Sequence edits to a nanobody directed at a Vibrionales lipocalin-like protein

The target is a lipocalin-like domain-containing protein from Vibrionales.

Target sequence: MIDRNELAGTRWHCKTIKTGFMTQAFQPYQSLYERMTFTFQSDDTFMITESVKIEGKDGQVSKLEHHSSGRYSLKDGELSISIVDYSPTTETSDPVINQEYSSYEGLNVDYSAIVTEDSLYLFNKNRFEIFNWVCFKVQK

Starting nanobody, numbered sequentially along its chain: QVQLQESGGGLVQAGGSLRLSCVASGRTDDEYLMVWFRQAPGKERKFVAAIFKDRKAYAESVKGRFTISRDNAKNTVHLQMNSLKPEDTAVYYCHSIGLESWEEYWGKGTQVTVSS

Backbone model:
């Protein structure tokens, strides 16, 4: 049987699917805009660059950016990632928000995945209502 | 310009079946993601099933009981729900994401109530 990894060597620009829900850490805020570049470097390593804009109820905008990396597997429409390193490049003044993202270091995240030639859809199996992603392939 | 309309909800006994439909007016092809979400009272809206062309994904809690399908005729996606349980009680929302615009569209929802 031939294992086929449709993701290896690909890079994707992603945004979250908005459901209107915000987790407990973000309840003091009005909105959250997340963009991610998901790079599958090899058949089992990945890198993420995530950019987050956070709007306060007063209209002020904060920014958080990080690089994260680790290992992944894709099997039968199931994508599992294990986050090994988290490296923030820009943090907010709110340590609760900063910790919300840094706490992913050492975690496993599981998705139900639809992989096509041009699009990648990720449905988070651990938290179904948030952290779902729609991605388009970067052709470089 | 895309409008989504769900139908097929209702009251059913545990172990029963329902078939939901979502019609996506304003679309001209089958190259769009269609997703079913559900929201129980006081809970967050949760992923149920998705379809893009011939590819499908299911939440673990519904796998083997629910089937998502696309009517090749007319921008309609169905959710066949079998072996229904009281925990399946929710408002079911149809959701679509445009490939070119990345704009998200939601239907108004259809109530499914599963009584014991």
């Amino acid at each position: 049987m031939i294992d086929r990894n449709e993701l290896a060597g690909t890079r994707w620009h992603c945004k979250t699917i908005k459901t209107g829900f915000m987790t407990q850490a973000f309840q003091p805020y009005q909105s959250l805009y997340e963009r991610m570049t998901f790079t599958f470097q090899s058949d089992d390593t990945f890198m993420i660059t995530e950019s987050v804009k956070i709007e306060g109820k007063d209209g002020q905008v904060s920014k958080l950016e990080h690089h994260s990396s680790g290992r992944y597997s894709l099997k039968d429409g199931e994508l599992s990632i294990s986050i090994v390193d988290y490296s923030p490049t820009t943090e907010t003044s709110d340590p609760v928000i900063n910790q919300e993202y840094s706490s992913y270091e050492g975690l496993n995240v599981d998705y139900s995945a639809i992989v096509t030639e041009d699009s990648l859809y990720l449905f988070n199996k651990n938290r179904f209502e948030i952290f779902n992603w729609v991605c388009f392939k970067v052709q470089k | 310009q895309v409008q989504l309309q769900e139908s097929g909800g209702g009251l059913v006994q545990a172990g029963g079946s329902l078939r939901l439909s979502c019609v996506a007016s304003g679309r001209t092809d089958d190259e769009y993601l269609m997703v079913w979400f559900r929201q129980a009272p006081g809970k967050e809206r949760k992923f149920v099933a998705a379809i893009f062309k011939d590819r499908k994904a299911y939440a673990e809690s519904v796998k083997g009981r629910f089937t998502i399908s696309r009517d090749n005729a007319k921008n309609t996606v169905h959710l066949q729900m079998n072996s229904l349980k009281p925990e399946d009680t929710a408002v079911y929302y149809c959701h679509s994401i445009g490939l070119e615009s990345w704009e998200e569209y939601w239907g108004k929802g259809t109530q499914v109530t599963v009584s014991s």

All structures and binding outcomes described here are computational predictions, and none comes from an assay.

Swapping in F to W at position 52 and K to I at position 56, both in the binder's CDR2, is predicted to leave a weaker binder. The edits enlarge an aromatic ring and remove a positive charge. Neither sequence can be placed reliably on the target, so contacts do not explain the loss. The starting design remains the template, the best design so far and the one that receives the next edit.

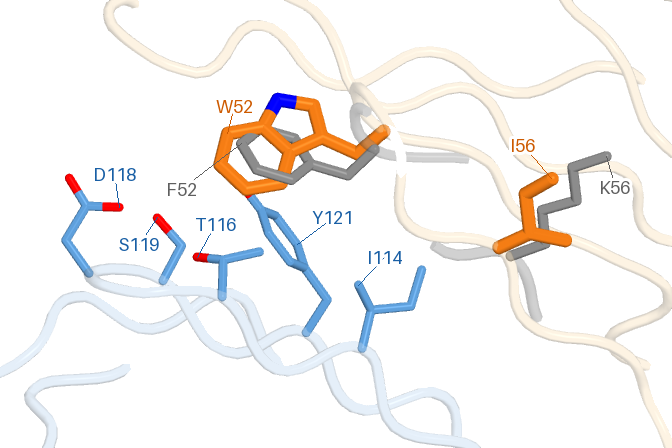
F to W at position 52 and K to I at position 56, with old side chains in gray, new ones in orange, and target I114, T116 and Y121 in blue. Only one of the repeated predictions is pictured each time, with dashes for its possible hydrogen bonds; the discussion ignores those that don't recur across predictions.

The next variant carries K to T at position 56, which makes little difference to predicted binding. Trading a long, charged side chain for a short, neutral one leaves the binding mode unresolved, and the edit is set aside.

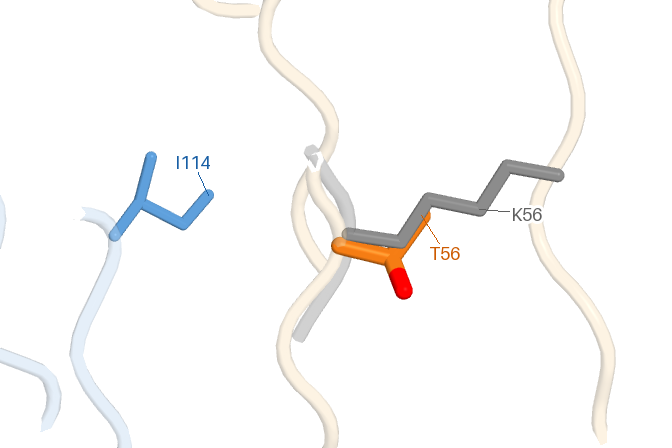
K to T at position 56, with target I114.

With L to T at position 99 and W to L at position 102, modelled binding holds about steady against the template. Both edits reduce hydrophobic bulk in CDR3, but the binder's placement is uncertain before and after. Neither is kept.

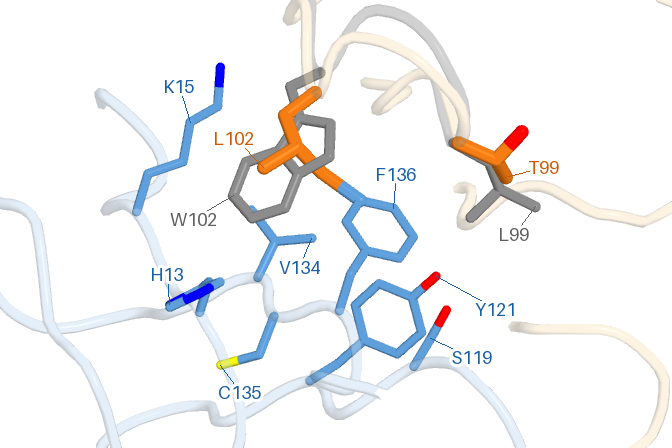
L to T at position 99 and W to L at position 102, with target H13, K15, Y121, V134 and F136.

Given E to L at position 104, the nanobody ends up a weaker predicted binder. An acidic CDR3 residue becomes hydrophobic, but no dependable structure shows why this is unfavorable. The template keeps E104.

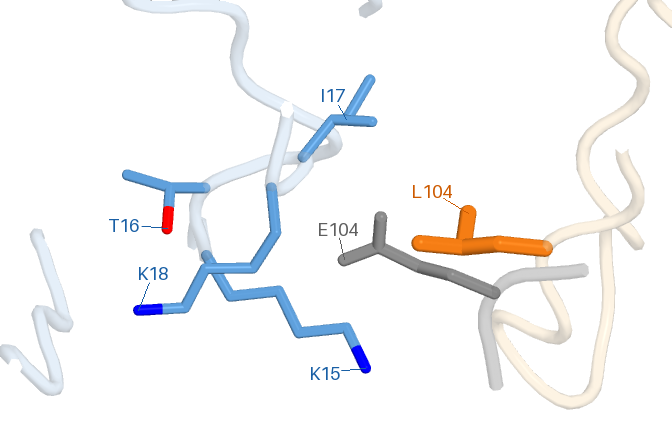
E to L at position 104, with target K15, T16, I17 and K18.

After I to V at position 97 and W to L at position 102, the computed strength of the complex stays much as before. Both CDR3 side chains shrink while remaining hydrophobic. No clear binding mode emerges, and the template is unchanged.

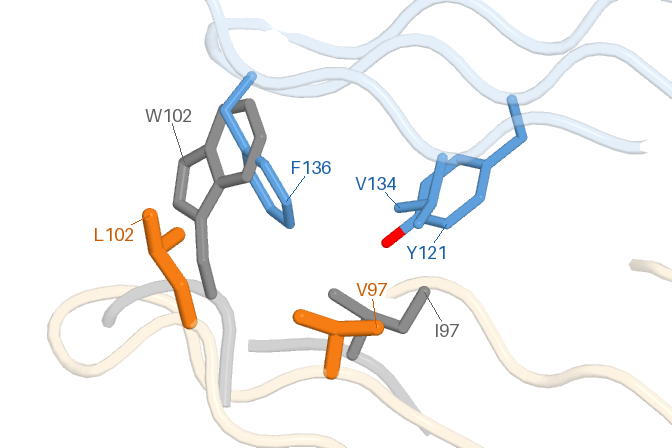
I to V at position 97 and W to L at position 102, with the old binder laid onto the new pose and target Y121, V134 and F136 drawn.

For E to D at position 104, the result is that predicted binding holds steady. Aspartate keeps the negative charge on a shorter side chain. Since leucine is unfavorable here, charge or polarity may matter more than length, though there are no trustworthy contacts to confirm this. The edit is not adopted.

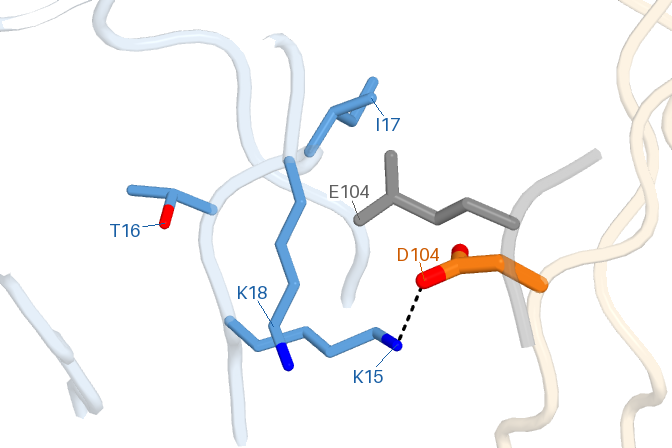
E to D at position 104, with target K15, T16, I17 and K18.

Swapping in W to I at position 102 is expected to leave an about equally good binder. The nanobody still has no settled position on the target, so this tolerance says little about what the tryptophan would do in a formed interface. The template retains W102.

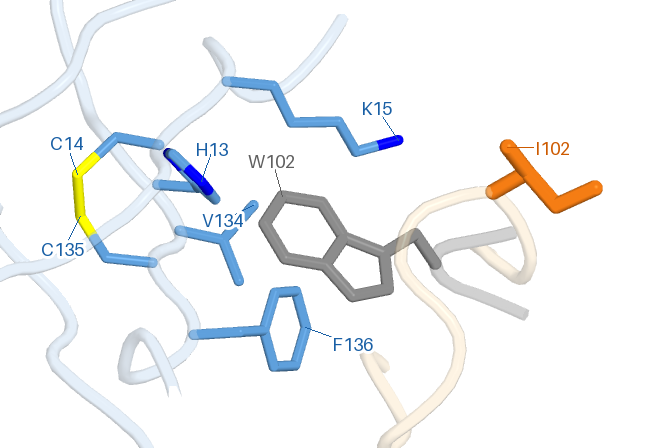
W to I at position 102, with target H13, C14, K15, V134 and F136.

Consider next E to P at position 100, in CDR3. It greatly helps predicted binding, and the variant becomes the template. The nanobody now takes up a defined position, yet its P100 makes no consistent contact with the target, so the benefit is probably indirect. Proline restricts the backbone and may hold CDR3 in a shape that presents neighboring residues to the target. Removal of the negative charge could also contribute.

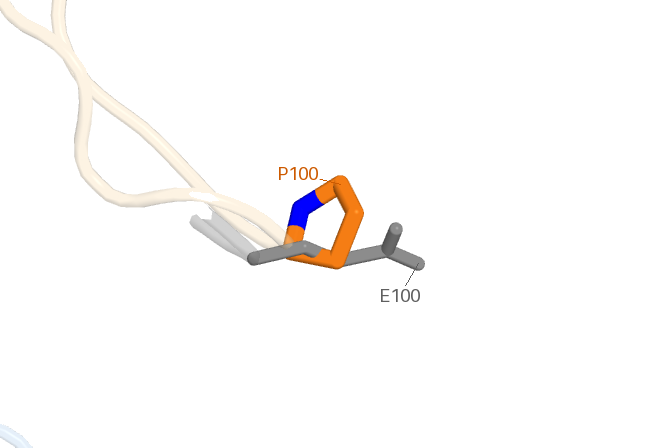
E to P at position 100, with no target residue near enough to be drawn.

With A to Y at position 50, modelled binding deteriorates sharply against the template. The binder's A50, in CDR2, rests against F123 on a target strand, and with tyrosine the defined binding mode is lost. A space that suits a methyl group probably cannot take a phenol ring. Alanine is retained.

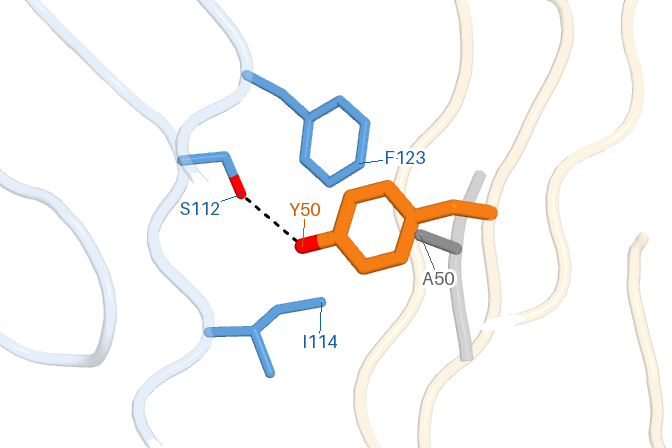
A to Y at position 50, with target S112, I114 and F123.

Given R to L at position 55, the nanobody ends up a far weaker predicted binder. In the template, R55 of CDR2 forms a salt bridge with target E6, lies along target I114, V115 and T116, and hydrogen bonds to the V115 backbone. The leucine side chain can make neither polar interaction, which may be why the variant has no reliable placement. Arginine stays.

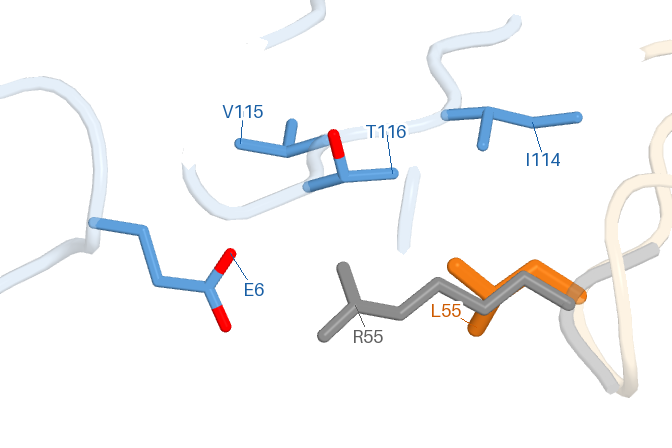
R to L at position 55, with target E6, I114, V115 and T116.

Owing to V to W at position 35, the modelled complex weakens greatly. The binder's V35, in CDR1, touches the same target F123 that its A50 does, and enlarging it likewise leaves the binding mode uncertain. The two results suggest a close fit around this target ring, with little room for added bulk. The edit is discarded.

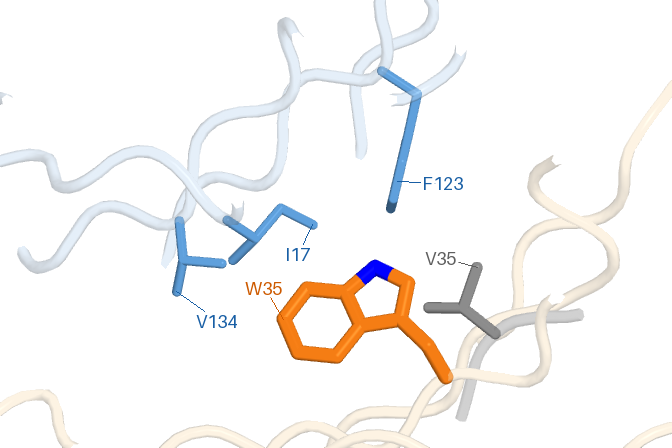
V to W at position 35, with target I17, F123 and V134.

For R to N at position 55, the result is that predicted binding deteriorates severely. The nanobody again loses its defined position, and the template is unchanged. Asparagine is polar but short and neutral, so polarity alone seems unable to replace an arginine that reaches both target E6 and the backbone of target V115.

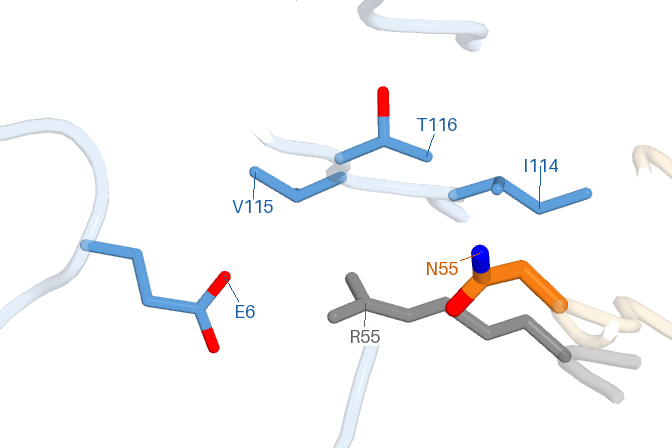
R to N at position 55, with target E6, I114, V115 and T116.

Swapping in F to V at position 52 and K to T at position 56 is predicted to leave a stronger binder, and both edits enter the template. The binder's F52 lies against target T116 and Y121, whereas V52 meets target I114 and Y121. Binder position 56 only grazes target I114 with either side chain. Elsewhere, binder L33 gains contact with target F123, and binder L99 with target Y121 and V134.

A smaller residue at position 52 may let the loops settle closer to the target's hydrophobic strands. The credit cannot be divided, however, because the neutral result for T56 alone comes from an earlier template without a defined binding mode.

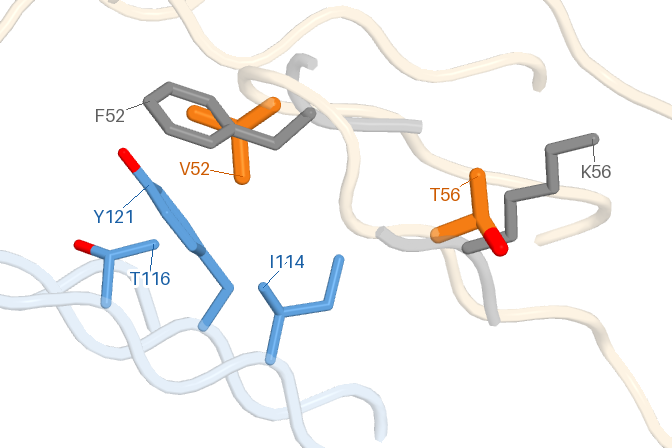
F to V at position 52 and K to T at position 56, with target I114, T116 and Y121.

The next variant carries W to T at position 102, which badly hurts predicted binding. The template's W102 spreads over target H13, C14, K15, R35, V134 and F136, and hydrogen bonds to the V134 backbone. Threonine keeps only the packing against target K15 and a hydrogen bond from its own backbone to that residue. Binder L99 also loses target Y121, and binder P100 loses a contact that it makes with target F136 in this template. The broad indole ring appears to anchor the surrounding loop, a role that the edits to the starting design do not reveal. Tryptophan is kept.

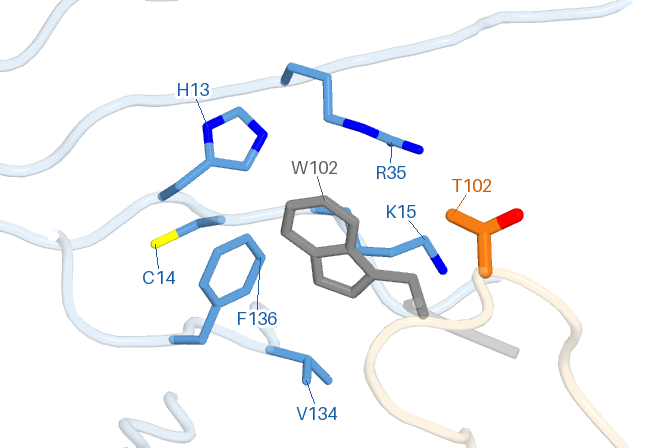
W to T at position 102, with target H13, C14, K15, R35, V134 and F136.

With I to N at position 97, modelled binding improves over the template, and the edit is carried forward. This CDR3 residue touches target V134 both before and after, so its own contacts do not explain the gain. The new contacts arise in the binder's framework, where F47 meets target F128, E60 meets target K125, and W106 meets target I17. In exchange, binder L33 leaves target F123, and target K15 loses its hydrogen bond to the binder's W102 backbone and its salt bridge with binder E104. The nanobody may shift a little so that its framework engages the target's loops more fully.

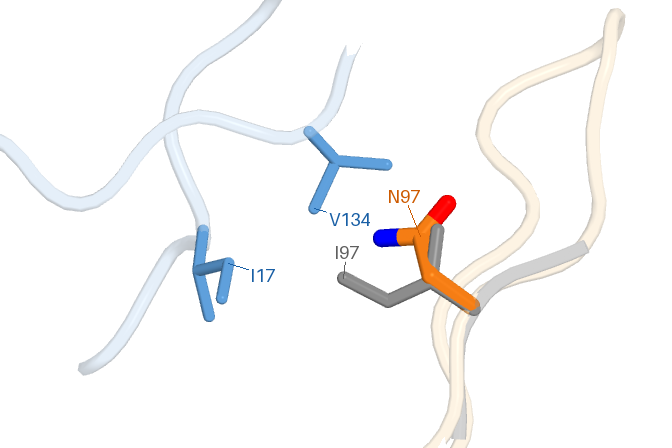
I to N at position 97, with target I17 and V134.

Given R to N at position 55 and W to Q at position 102, the nanobody ends up a weaker predicted binder. Its N55 still touches target I114 but lacks the salt bridge to target E6 and the hydrogen bond to target V115. Its Q102 retains only target F136 from the patch that tryptophan covers. Binder L33 regains target F123, while binder E60 loses its packing against target K125, and binder L99 loses target Y121 and V134. Both edited positions give up interactions, so either may contribute to the decline, and neither edit is kept.

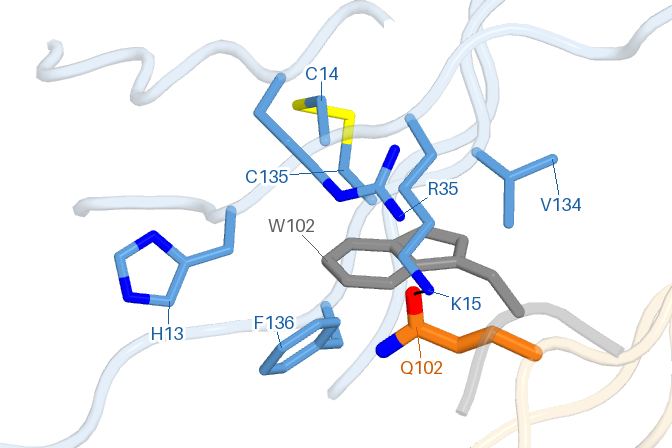
W to Q at position 102, with target H13, C14, K15, V134 and F136.

Owing to L to F at position 99, the modelled complex weakens. The binder's L99 fits among target Y121, V134 and F136, whereas phenylalanine reaches only F136. Packing is also lost between binder P100 and target F136, binder R45 and target T19, and binder E60 and target K125. The flat, rigid ring probably fits this site less well than branched leucine and disturbs the seating of the binder. The template keeps L99.

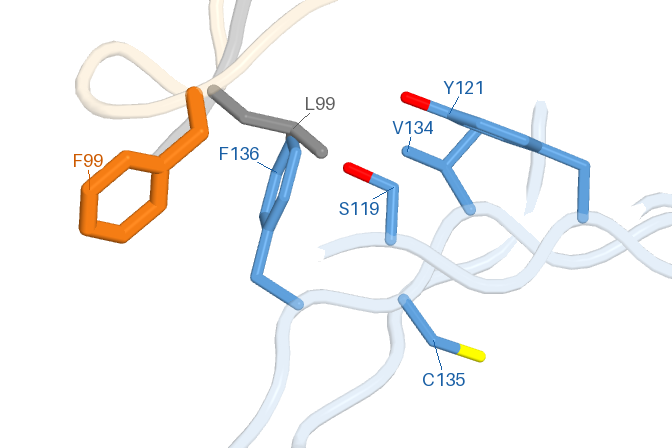
L to F at position 99, with target S119, Y121, V134 and F136.

For R to K at position 55, the result is that predicted binding holds about steady. Lysine preserves the contact with target I114 and the hydrogen bond to the target V115 backbone. The salt bridge to target E6 disappears, as does the packing of binder F47 against target F128. That salt bridge therefore seems dispensable. Set beside the losses with leucine and asparagine, the result points to a long, positively charged side chain that can reach the target backbone. The template retains R55.

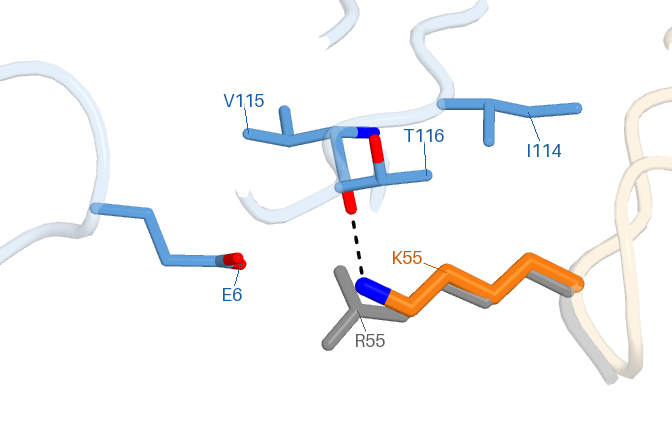
R to K at position 55, with target E6, I114, V115 and T116.

The best design overall combines F to V at position 52, K to T at position 56, I to N at position 97 and E to P at position 100. It is predicted to bind far better than the starting nanobody, and its interface is modelled with confidence.

Final sequence: QVQLQESGGGLVQAGGSLRLSCVASGRTDDEYLMVWFRQAPGKERKFVAAIVKDRTAYAESVKGRFTISRDNAKNTVHLQMNSLKPEDTAVYYCHSNGLPSWEEYWGKGTQVTVSS

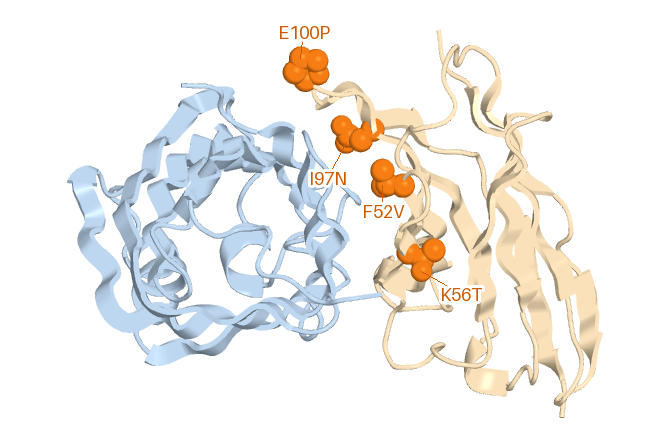
The whole final complex, with the target in pale blue, the binder in pale orange, and side chains that differ from the start as orange spheres.

Against this target, the predictions favor a binder that covers the hydrophobic strand surface at target I114, Y121, F123, V134 and F136 with closely fitted side chains. In CDR3, they favor tryptophan at position 102 to span neighboring strands, leucine at 99, and proline at 100, which probably shapes the loop. Asparagine is preferred to isoleucine at 97, apparently through an indirect effect. In CDR2, they favor arginine or lysine at 55 to hydrogen bond to the target V115 backbone, and the pairing of V52 with T56. Small residues at binder positions 35 and 50 accommodate target F123.

The framework completes the modelled interface, although no variant tests it directly. Binder F37 and W106 cover target I17 and T19, binder F47 meets target F123 and F128, and binder E60 and K63 form salt bridges with target K125 and E78, respectively. The predictions disfavor large aromatic residues at binder positions 35, 50 and 99, shorter neutral residues at 55, and smaller polar replacements for the tryptophan at 102.